# Swap by Swap: A 64-Residue Minibinder Against a GntR-Type Domain

Target, the HTH gntR-type domain-containing protein from Kosmotoga: MIIISSTNPDPFYKQIKDQIKREIISGRLKPNTRLPSVRALAKELNVSVITTKRAYADLEKEGLITTHQGQGTYVAEVNTELLKEQKLKELQQEIIKLMEIARELSIDPEEVIQIVKKWGGKK
Binder, the starting design: GPLTREERGKRAYGRALRIVEARLGRELSEHEDSRLIDMLLRAYEANPNFDEADGVATAKRFLA

In silico complex, binder last:
């Protein structure tokens, strides 16, 4: 389920957090699904418990998971449409940054569109 | 070669747990283990060079 990559420049805790977040936003991990304990996940992924604790702490701070005293950690009841909307706004910000680079290189917007068509959906 | 930050984290937890359980003469409960891990996380976030010495220091604070 979770794959940790040494070639990914992100720290392991962020890779874990982002993959779980992706599964929640997509609906593949449904609300009230029970997640492994911090210790169990650390064993499964062969990482430190500090790493998995950090990932879970960040997810809990974002409201994506919750810990029920004595019962474990679960996917929170979340509005996936609101989360998708937030993610689309982040995409917009990345596109703005990309267009700033294009402007510095004198690449017009139509050429950027062609680059996206060529590489963005390539299989 | 030199230990990664991830490997230092594993060793720090292992060292802290061994010290605490040896001093108490028993294994930690789930709640106690969770508290130790929380303390280690705070030390880890505070020190870019986090290592086994921080594990020892955390164990001492846990036992204090």
């Amino acid at each position: 389920m979770i794959i940790i990559s040494s070639t990914n420049p992100d720290p392991f805790y962020k890779q874990i957090k982002d993959q779980i977040k992706r599964e929640i936003i997509s609906g593949r991990l449904k609300p009230n699904t029970r997640l492994p304990s911090v210790r169990a996940l650390a064993k499964e992924l062969n990482v430190s418990v500090i790493t998995t604790k950090r990932a879970y702490a960040d997810l809990e701070k974002e409201g994506l998971i919750t810990t029920h005293q004595g019962q474990g950690t679960y996917v929170a009841e979340v509005n996936t449409e609101l989360l998708k909307e937030q993610k689309l706004k982040e995409l917009q910000q990345e596109i703005i940054k990309l267009m700033e680079i294009a402007r510095e290189l004198s690449i017009d917007p139509e050429e950027v569109i062609q680059i996206v068509k060529k590489w963005g959906g390539k299989k | 070669g030199p230990l990664t930050r991830e490997e230092r984290g594993k060793r720090a937890y292992g060292r802290a747990l061994r010290i605490v359980e040896a001093r108490l003469g028993r294994e930690l409960s789930e709640h106690e283990d969770s508290r130790l891990i929380d303390m280690l996380l705070r030390a880890y976030e505070a020190n870019p060079n986090f290592d086994e010495a921080d594990g020892v220091a955390t164990a001492k604070r846990f036992l204090a």

GntR-type domains are DNA-binding modules found in many bacterial transcription regulators. The site in play here combines helical residues Phe12, Val38, Arg39, Val49, Ile50, Thr51, Lys53 and Arg54 with loop residues Asn46, Val47, Ser48 and Gln69. It therefore offers a greasy patch, several polar groups and a good deal of positive charge. The binder meets it mainly with its first two helices.

Every structure and ranking below is computed; nothing has been measured. Each trial applies its swaps to the reference, meaning the best design so far, and the reference changes only when a trial ranks higher.

## Trial 1: glutamate 6 to serine, glycine 9 to glutamine, aspartate 33 to glutamine

What happens when two acidic residues, one on helix 1 and one on helix 2, become neutral while helix 1 also trades a glycine for glutamine?

Prediction: the design ranks far lower, and the reference stays. In the reference, the binder's Glu6 lies against target Phe12 and Val47 and hydrogen-bonds to Thr51 and the backbone of Ser48. Asp33 forms a salt bridge with target Arg39, while Gly9 makes only slight contact. The new complex is not modelled with confidence, so its contacts can't be read. Lost negative charge is a plausible cause, but the three swaps can't be separated.

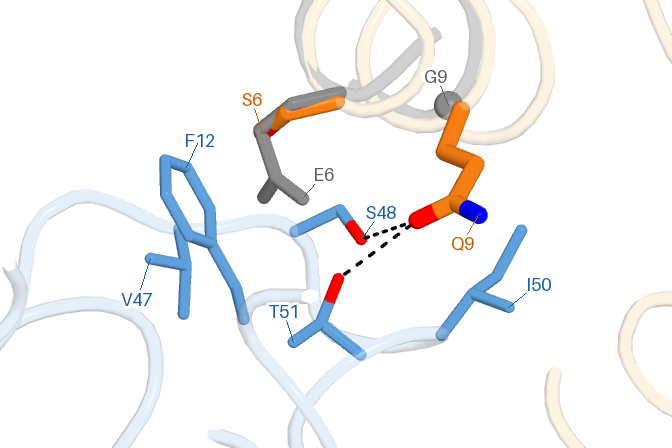
Glutamate 6 to serine and glycine 9 to glutamine, old side chains gray and new ones orange, near target Phe12, Val47, Ser48, Ile50 and Thr51 in blue. Dashes in these pictures mark polar contacts in a single prediction; the text goes by what most predictions agree on, which may be fewer bonds.

## Trial 2: glutamate 6 to asparagine, aspartate 38 to serine, glutamate 45 to arginine

How does the binder fare if helix 1 loses one acid and helix 2 loses two, one of them replaced by a positive charge?

Prediction: it ranks far lower, so the reference is unchanged. Before the swaps, binder Asp38 pairs with target Lys53 and Glu45 with target Arg54, alongside the Glu6 contacts already described. Afterward the model settles on no reliable placement. Arginine 45 would probably repel Arg54, though the group of swaps hides each one's share.

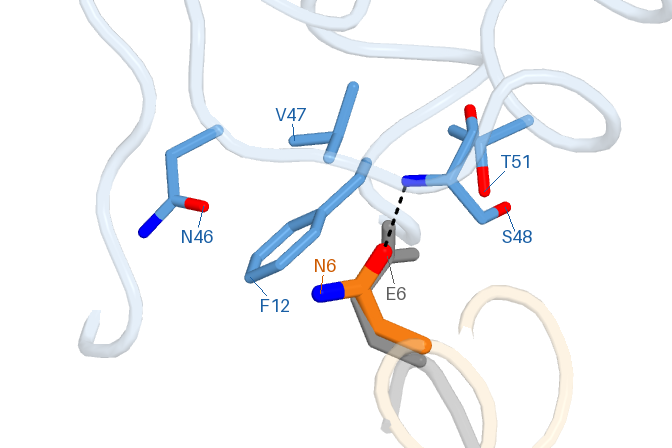
Glutamate 6 to asparagine, with target Phe12, Asn46, Val47, Ser48 and Thr51.

## Trial 3: glutamate 6 to lysine, lysine 10 to glycine, tyrosine 13 to leucine

Can helix 1 take a reversed charge, a lost side chain and a lost aromatic ring all at once?

Prediction: the variant ranks far lower and is not carried forward. In the reference, binder Lys10 hydrogen-bonds to target Asn46, both side chain and backbone, and rests on Val47 and Ser48; Tyr13 covers Val49. None of this can be traced in the variant, whose pose is uncertain. Losing the polar links of Glu6 and Lys10 together may be the main cost, but the trial doesn't isolate it.

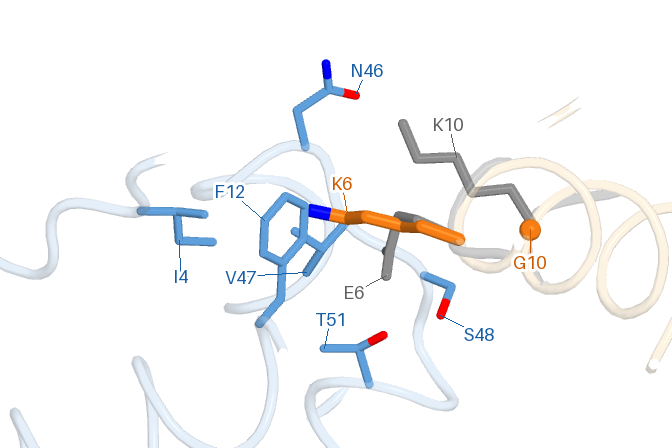
Glutamate 6 to lysine and lysine 10 to glycine, with the variant laid onto the earlier design's pose, near target Ile4, Phe12, Asn46, Val47, Ser48 and Thr51.

## Trial 4: aspartate 33 to glutamate, isoleucine 37 to methionine, leucine 41 to glutamine

What do three helix 2 swaps do when one keeps its charge, one stays greasy and one turns polar?

Prediction: the result ranks far lower, leaving the reference in place. Binder Ile37 originally packs against target Val49 and Lys53, and Leu41 against Ile50, Lys53 and Arg54. With the swaps, the binder's position becomes too doubtful to interpret. Polar glutamine is a likely poor stand-in for leucine beside Ile50, yet the other two swaps may contribute.

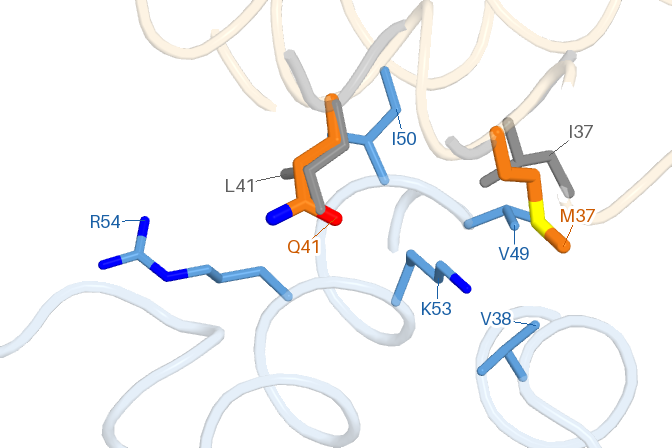
Leucine 41 to glutamine and isoleucine 37 to methionine, with target Val38, Val49, Ile50, Lys53 and Arg54.

## Trial 5: tyrosine 44 to aspartate

Should a large aromatic residue on helix 2 give way to a small, charged one?

Prediction: this ranks higher and becomes the new reference. Both the old tyrosine and the new aspartate touch target Ile50. Elsewhere, binder Glu6 gains contact with Thr51, while Glu45 loses its salt bridge with Arg54. These changes don't clearly explain the gain; one inference is that negative charge suits a surface rich in lysine and arginine.

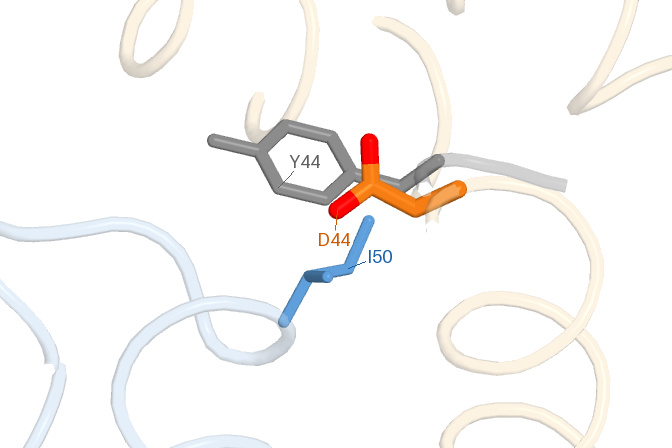
Tyrosine 44 to aspartate, beside target Ile50.

## Trial 6: aspartate 38 to proline

What if a helix 2 aspartate becomes proline?

Prediction: the design ranks lower, and the reference holds. Binder residue 38 lies against target Lys53 both before and after, so the contact list doesn't account for the drop. Proline fits poorly within helices, which may be the reason, along with the lost charge.

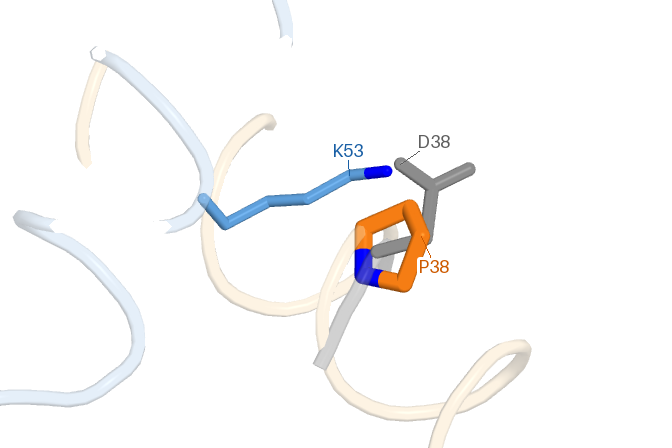
Aspartate 38 to proline, beside target Lys53.

## Trial 7: glycine 9 to glutamine, arginine 61 to glutamate

Does helix 1 benefit from a longer polar side chain at position 9, when helix 3 also reverses a charge at position 61?

Prediction: the pair ranks about level with the reference, which stays. Gly9 had only a light touch on target Ser48 and Ile50; Gln9 packs against both and hydrogen-bonds to Ser48 and Thr51. Binder Glu6 also gains a hydrogen bond to Ser48. Residue 61 has no lasting target contact in either form. Why the added contacts bring no higher rank is unclear.

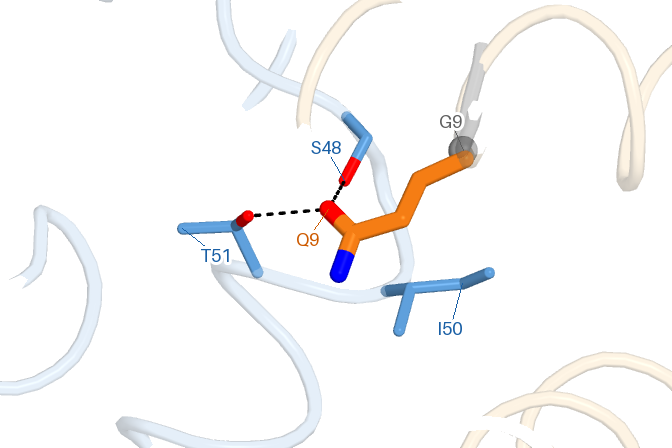
Glycine 9 to glutamine, with target Ser48, Ile50 and Thr51.

## Trial 8: glycine 9 to glutamine, serine 34 to aspartate

The same glutamine now comes with a new acid on helix 2. Does the partner matter?

Prediction: this pair ranks higher and is carried forward as the reference. Gln9 makes the same contacts as in the previous trial, and Glu6 again gains its hydrogen bond to target Ser48. The difference at the interface is binder Asp34, which forms a salt bridge with Lys53 where Ser34 had no steady partner. That opposite-charge pairing probably helps, though the two swaps arrive together.

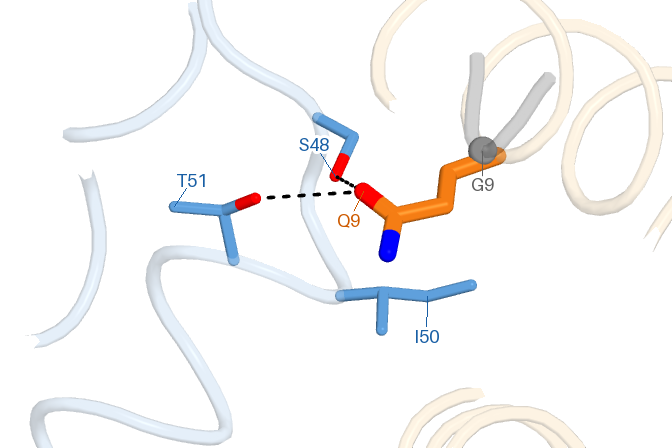
Glycine 9 to glutamine, in the pairing with aspartate 34, near target Ser48, Ile50 and Thr51.

## Trial 9: isoleucine 37 to tyrosine

Can an aromatic ring replace a compact greasy side chain in the middle of helix 2?

Prediction: the swap ranks far lower, and the reference stands. Binder Ile37 packs on target Val49 and Lys53; with tyrosine there, no dependable complex emerges. Since this is a lone swap, the loss belongs to position 37. Tyrosine is probably too bulky for the space.

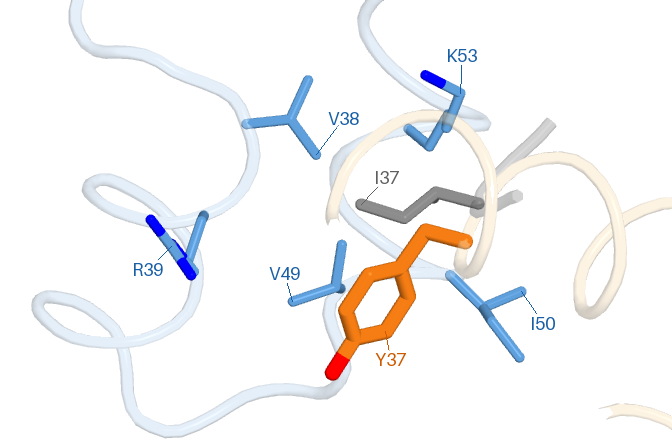
Isoleucine 37 to tyrosine, with target Val38, Arg39, Val49, Ile50 and Lys53.

## Trial 10: glutamine 9 to lysine, isoleucine 37 to tyrosine

Does a positive charge on helix 1 alter the picture for tyrosine 37?

Prediction: the double swap also ranks far lower, and nothing changes in the reference. The hydrogen bonds from Gln9 to target Ser48 and Thr51, and the packing of Ile37, can't be followed into an unreliable model. Tyrosine 37 alone already gives a similar result, so the effect of lysine 9 remains unknown.

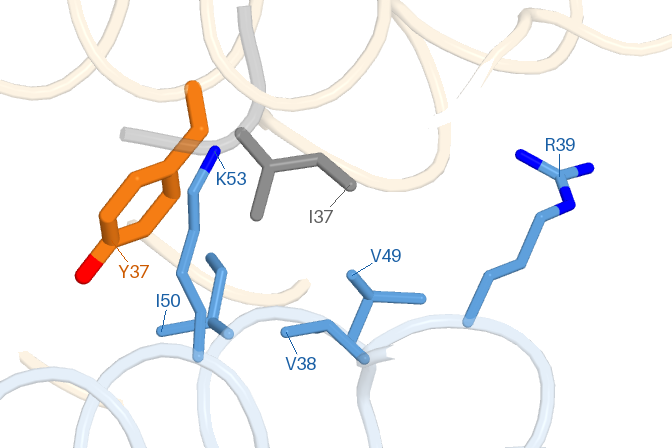
Isoleucine 37 to tyrosine, in the pairing with lysine 9, near target Val38, Arg39, Val49, Ile50 and Lys53.

## Trial 11: leucine 41 to tyrosine

How does helix 2 respond to an aromatic ring one turn further along?

Prediction: it ranks far lower, so the reference is kept. Binder Leu41 touches target Ile50, Lys53 and Arg54; Tyr41 keeps the last two, adds Ala57 and loses Ile50. The whole pose shifts. Tyr13 reaches Ile50 and Glu30 finds Arg34 and Ser37, but Glu6 loses Phe12 and its hydrogen bonds to Ser48. The larger ring likely pushes the binder out of its earlier position.

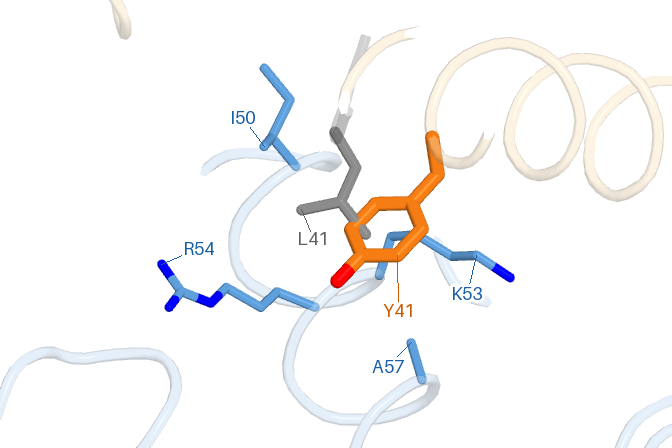
Leucine 41 to tyrosine, with target Ile50, Lys53, Arg54 and Ala57.

## Trial 12: glutamate 6 to aspartate, aspartate 33 to tyrosine, aspartate 38 to serine

What follows from shortening one acid on helix 1 and removing two from helix 2?

Prediction: the trio ranks higher and becomes the reference. Asp6 keeps its contact with target Phe12 and its hydrogen bond to the backbone of Ser48, but gives up those to the Ser48 and Thr51 side chains. Tyr33 packs on Arg39 in place of the salt bridge, while Ser38 only grazes Lys53. Binder Glu30 now pairs with Arg39, and Ile37 touches it too. This fuller contact around Arg39 may outweigh the losses, but no single swap can claim the gain.

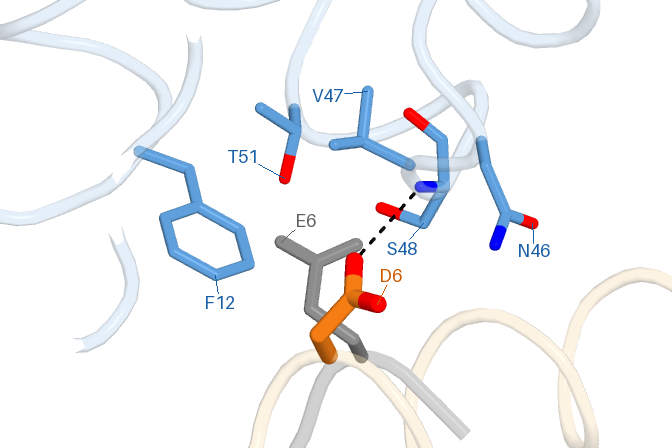
Glutamate 6 to aspartate, with target Phe12, Asn46, Val47, Ser48 and Thr51.

## Trial 13: glutamine 9 to glycine

With the surroundings changed, what does restoring the original glycine do?

Prediction: the design ranks far lower, and the reference remains. Gln9 packs on target Ser48 and Ile50 and hydrogen-bonds to Ser48 and Thr51; glycine has no side chain to do so, and the predicted pose loses its certainty. Loss of those contacts is the likely reason. Earlier references carried glycine here, so the size of the effect seems to depend on the rest of the design.

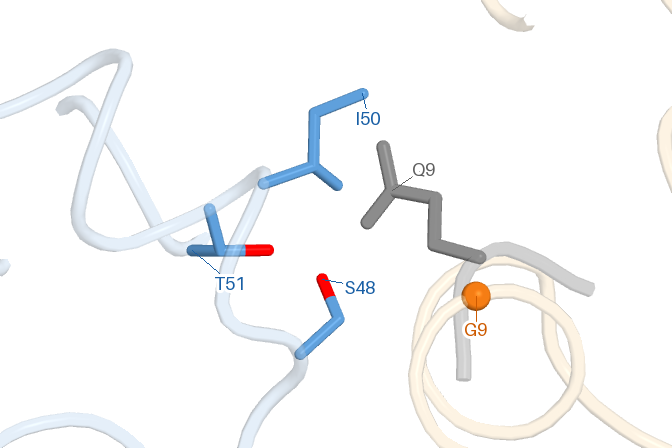
Glutamine 9 to glycine, with target Ser48, Ile50 and Thr51.

## Trial 14: leucine 41 to valine, aspartate 44 to methionine

Can helix 2 accept a slightly smaller greasy residue along with a greasy replacement for an acid?

Prediction: this ranks far lower and is set aside. Val41 still meets target Ile50, Lys53 and Arg54, and Met44 touches Ile50 and Arg54. Glu45 even regains its salt bridge with Arg54. Against that, Gln9 no longer packs on Ser48, nor Ile37 on Arg39. Those modest losses don't explain so large a drop.

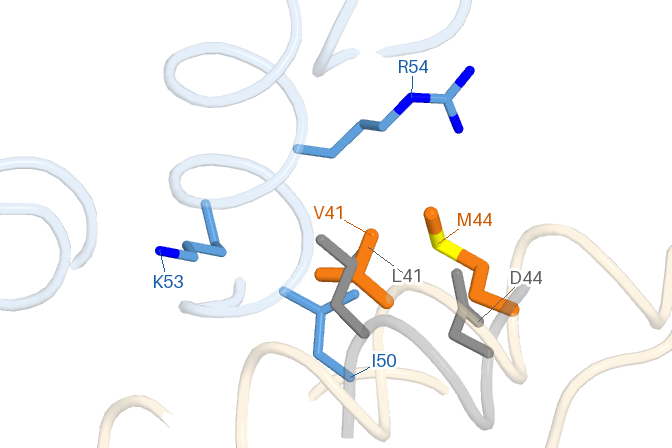
Leucine 41 to valine and aspartate 44 to methionine, with target Ile50, Lys53 and Arg54.

## Trial 15: tyrosine 13 to valine, aspartate 34 to glutamine, phenylalanine 50 to leucine

What if helix 1 and a loop each lose an aromatic ring, and helix 2 loses a charge?

Prediction: the variant ranks about even with the reference, which stays. Val13 keeps target Val49 and adds Ile50. Gln34 replaces the salt bridge to Lys53 with a hydrogen bond, and Leu50 has only a faint hold on Ile50. Ile37 also loses Arg39, and Leu41 loses Ile50. Gains and losses may offset one another, leaving each swap's own effect hidden.

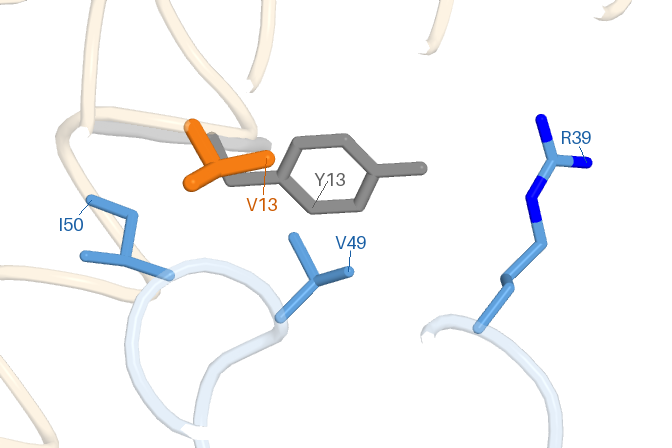
Tyrosine 13 to valine, with target Arg39, Val49 and Ile50.

## Trial 16: lysine 10 to glycine

How much rests on the lysine of helix 1 when it alone is removed?

Prediction: the swap ranks far lower, and the reference is retained. Binder Lys10 hydrogen-bonds to the side chain and backbone of target Asn46 and packs on Val47 and Ser48. Glycine can't supply those side-chain contacts, and the model finds no trustworthy arrangement. Their loss is the simplest inference.

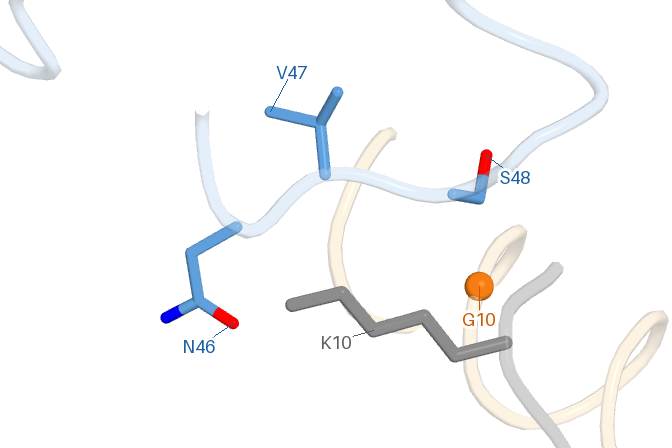
Lysine 10 to glycine, with target Asn46, Val47 and Ser48.

## The best design

The overall best is the reference set in trial 12, which ranks far higher than the start. It carries Asp6, Gln9, Tyr33, Asp34, Ser38 and Asp44, and its predicted interface is confident.

Binder, the best design: GPLTRDERQKRAYGRALRIVEARLGRELSEHEYDRLISMLLRADEANPNFDEADGVATAKRFLA

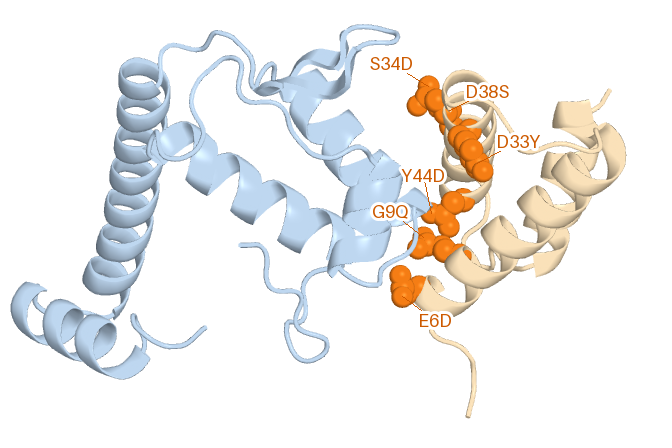
The whole final complex, target pale blue and binder pale orange, with side chains that differ from the start shown as orange spheres.

## What this target wants from a binder

On helix 1, the predictions favor lysine at 10, facing Asn46, Val47 and Ser48; glycine there fares badly even alone. They favor an acid at 6, where aspartate and glutamate both appear in references, while serine, asparagine and lysine appear only in low-ranking groups. Glutamine at 9 suits the polar Ser48 and Thr51, and matters most in the later design.

On helix 2, the greasy core wants isoleucine at 37 and leucine at 41, against Val49, Ile50 and the flanks of the basic residues. Tyrosine fails at either position by itself; methionine at 37, and glutamine or valine at 41, fail only in company, so their own effects are less certain.

Around that core, the positive target residues favor acids: Glu30 toward Arg39 and Asp34 toward Lys53, although glutamine at 34 holds level within a group. Aspartate at 44 outranks tyrosine. Tyrosine at 33 can serve Arg39 by packing, at least alongside its companion swaps. Positions 13 and 50 call for greasy contact, but their exact preference is unresolved.

What to avoid, on these predictions, is proline at 38, oversized rings at 37 and 41, and glycine at 9 or 10. Contact lists alone are also an unsafe guide: some variants keep most of their contacts and still rank far lower.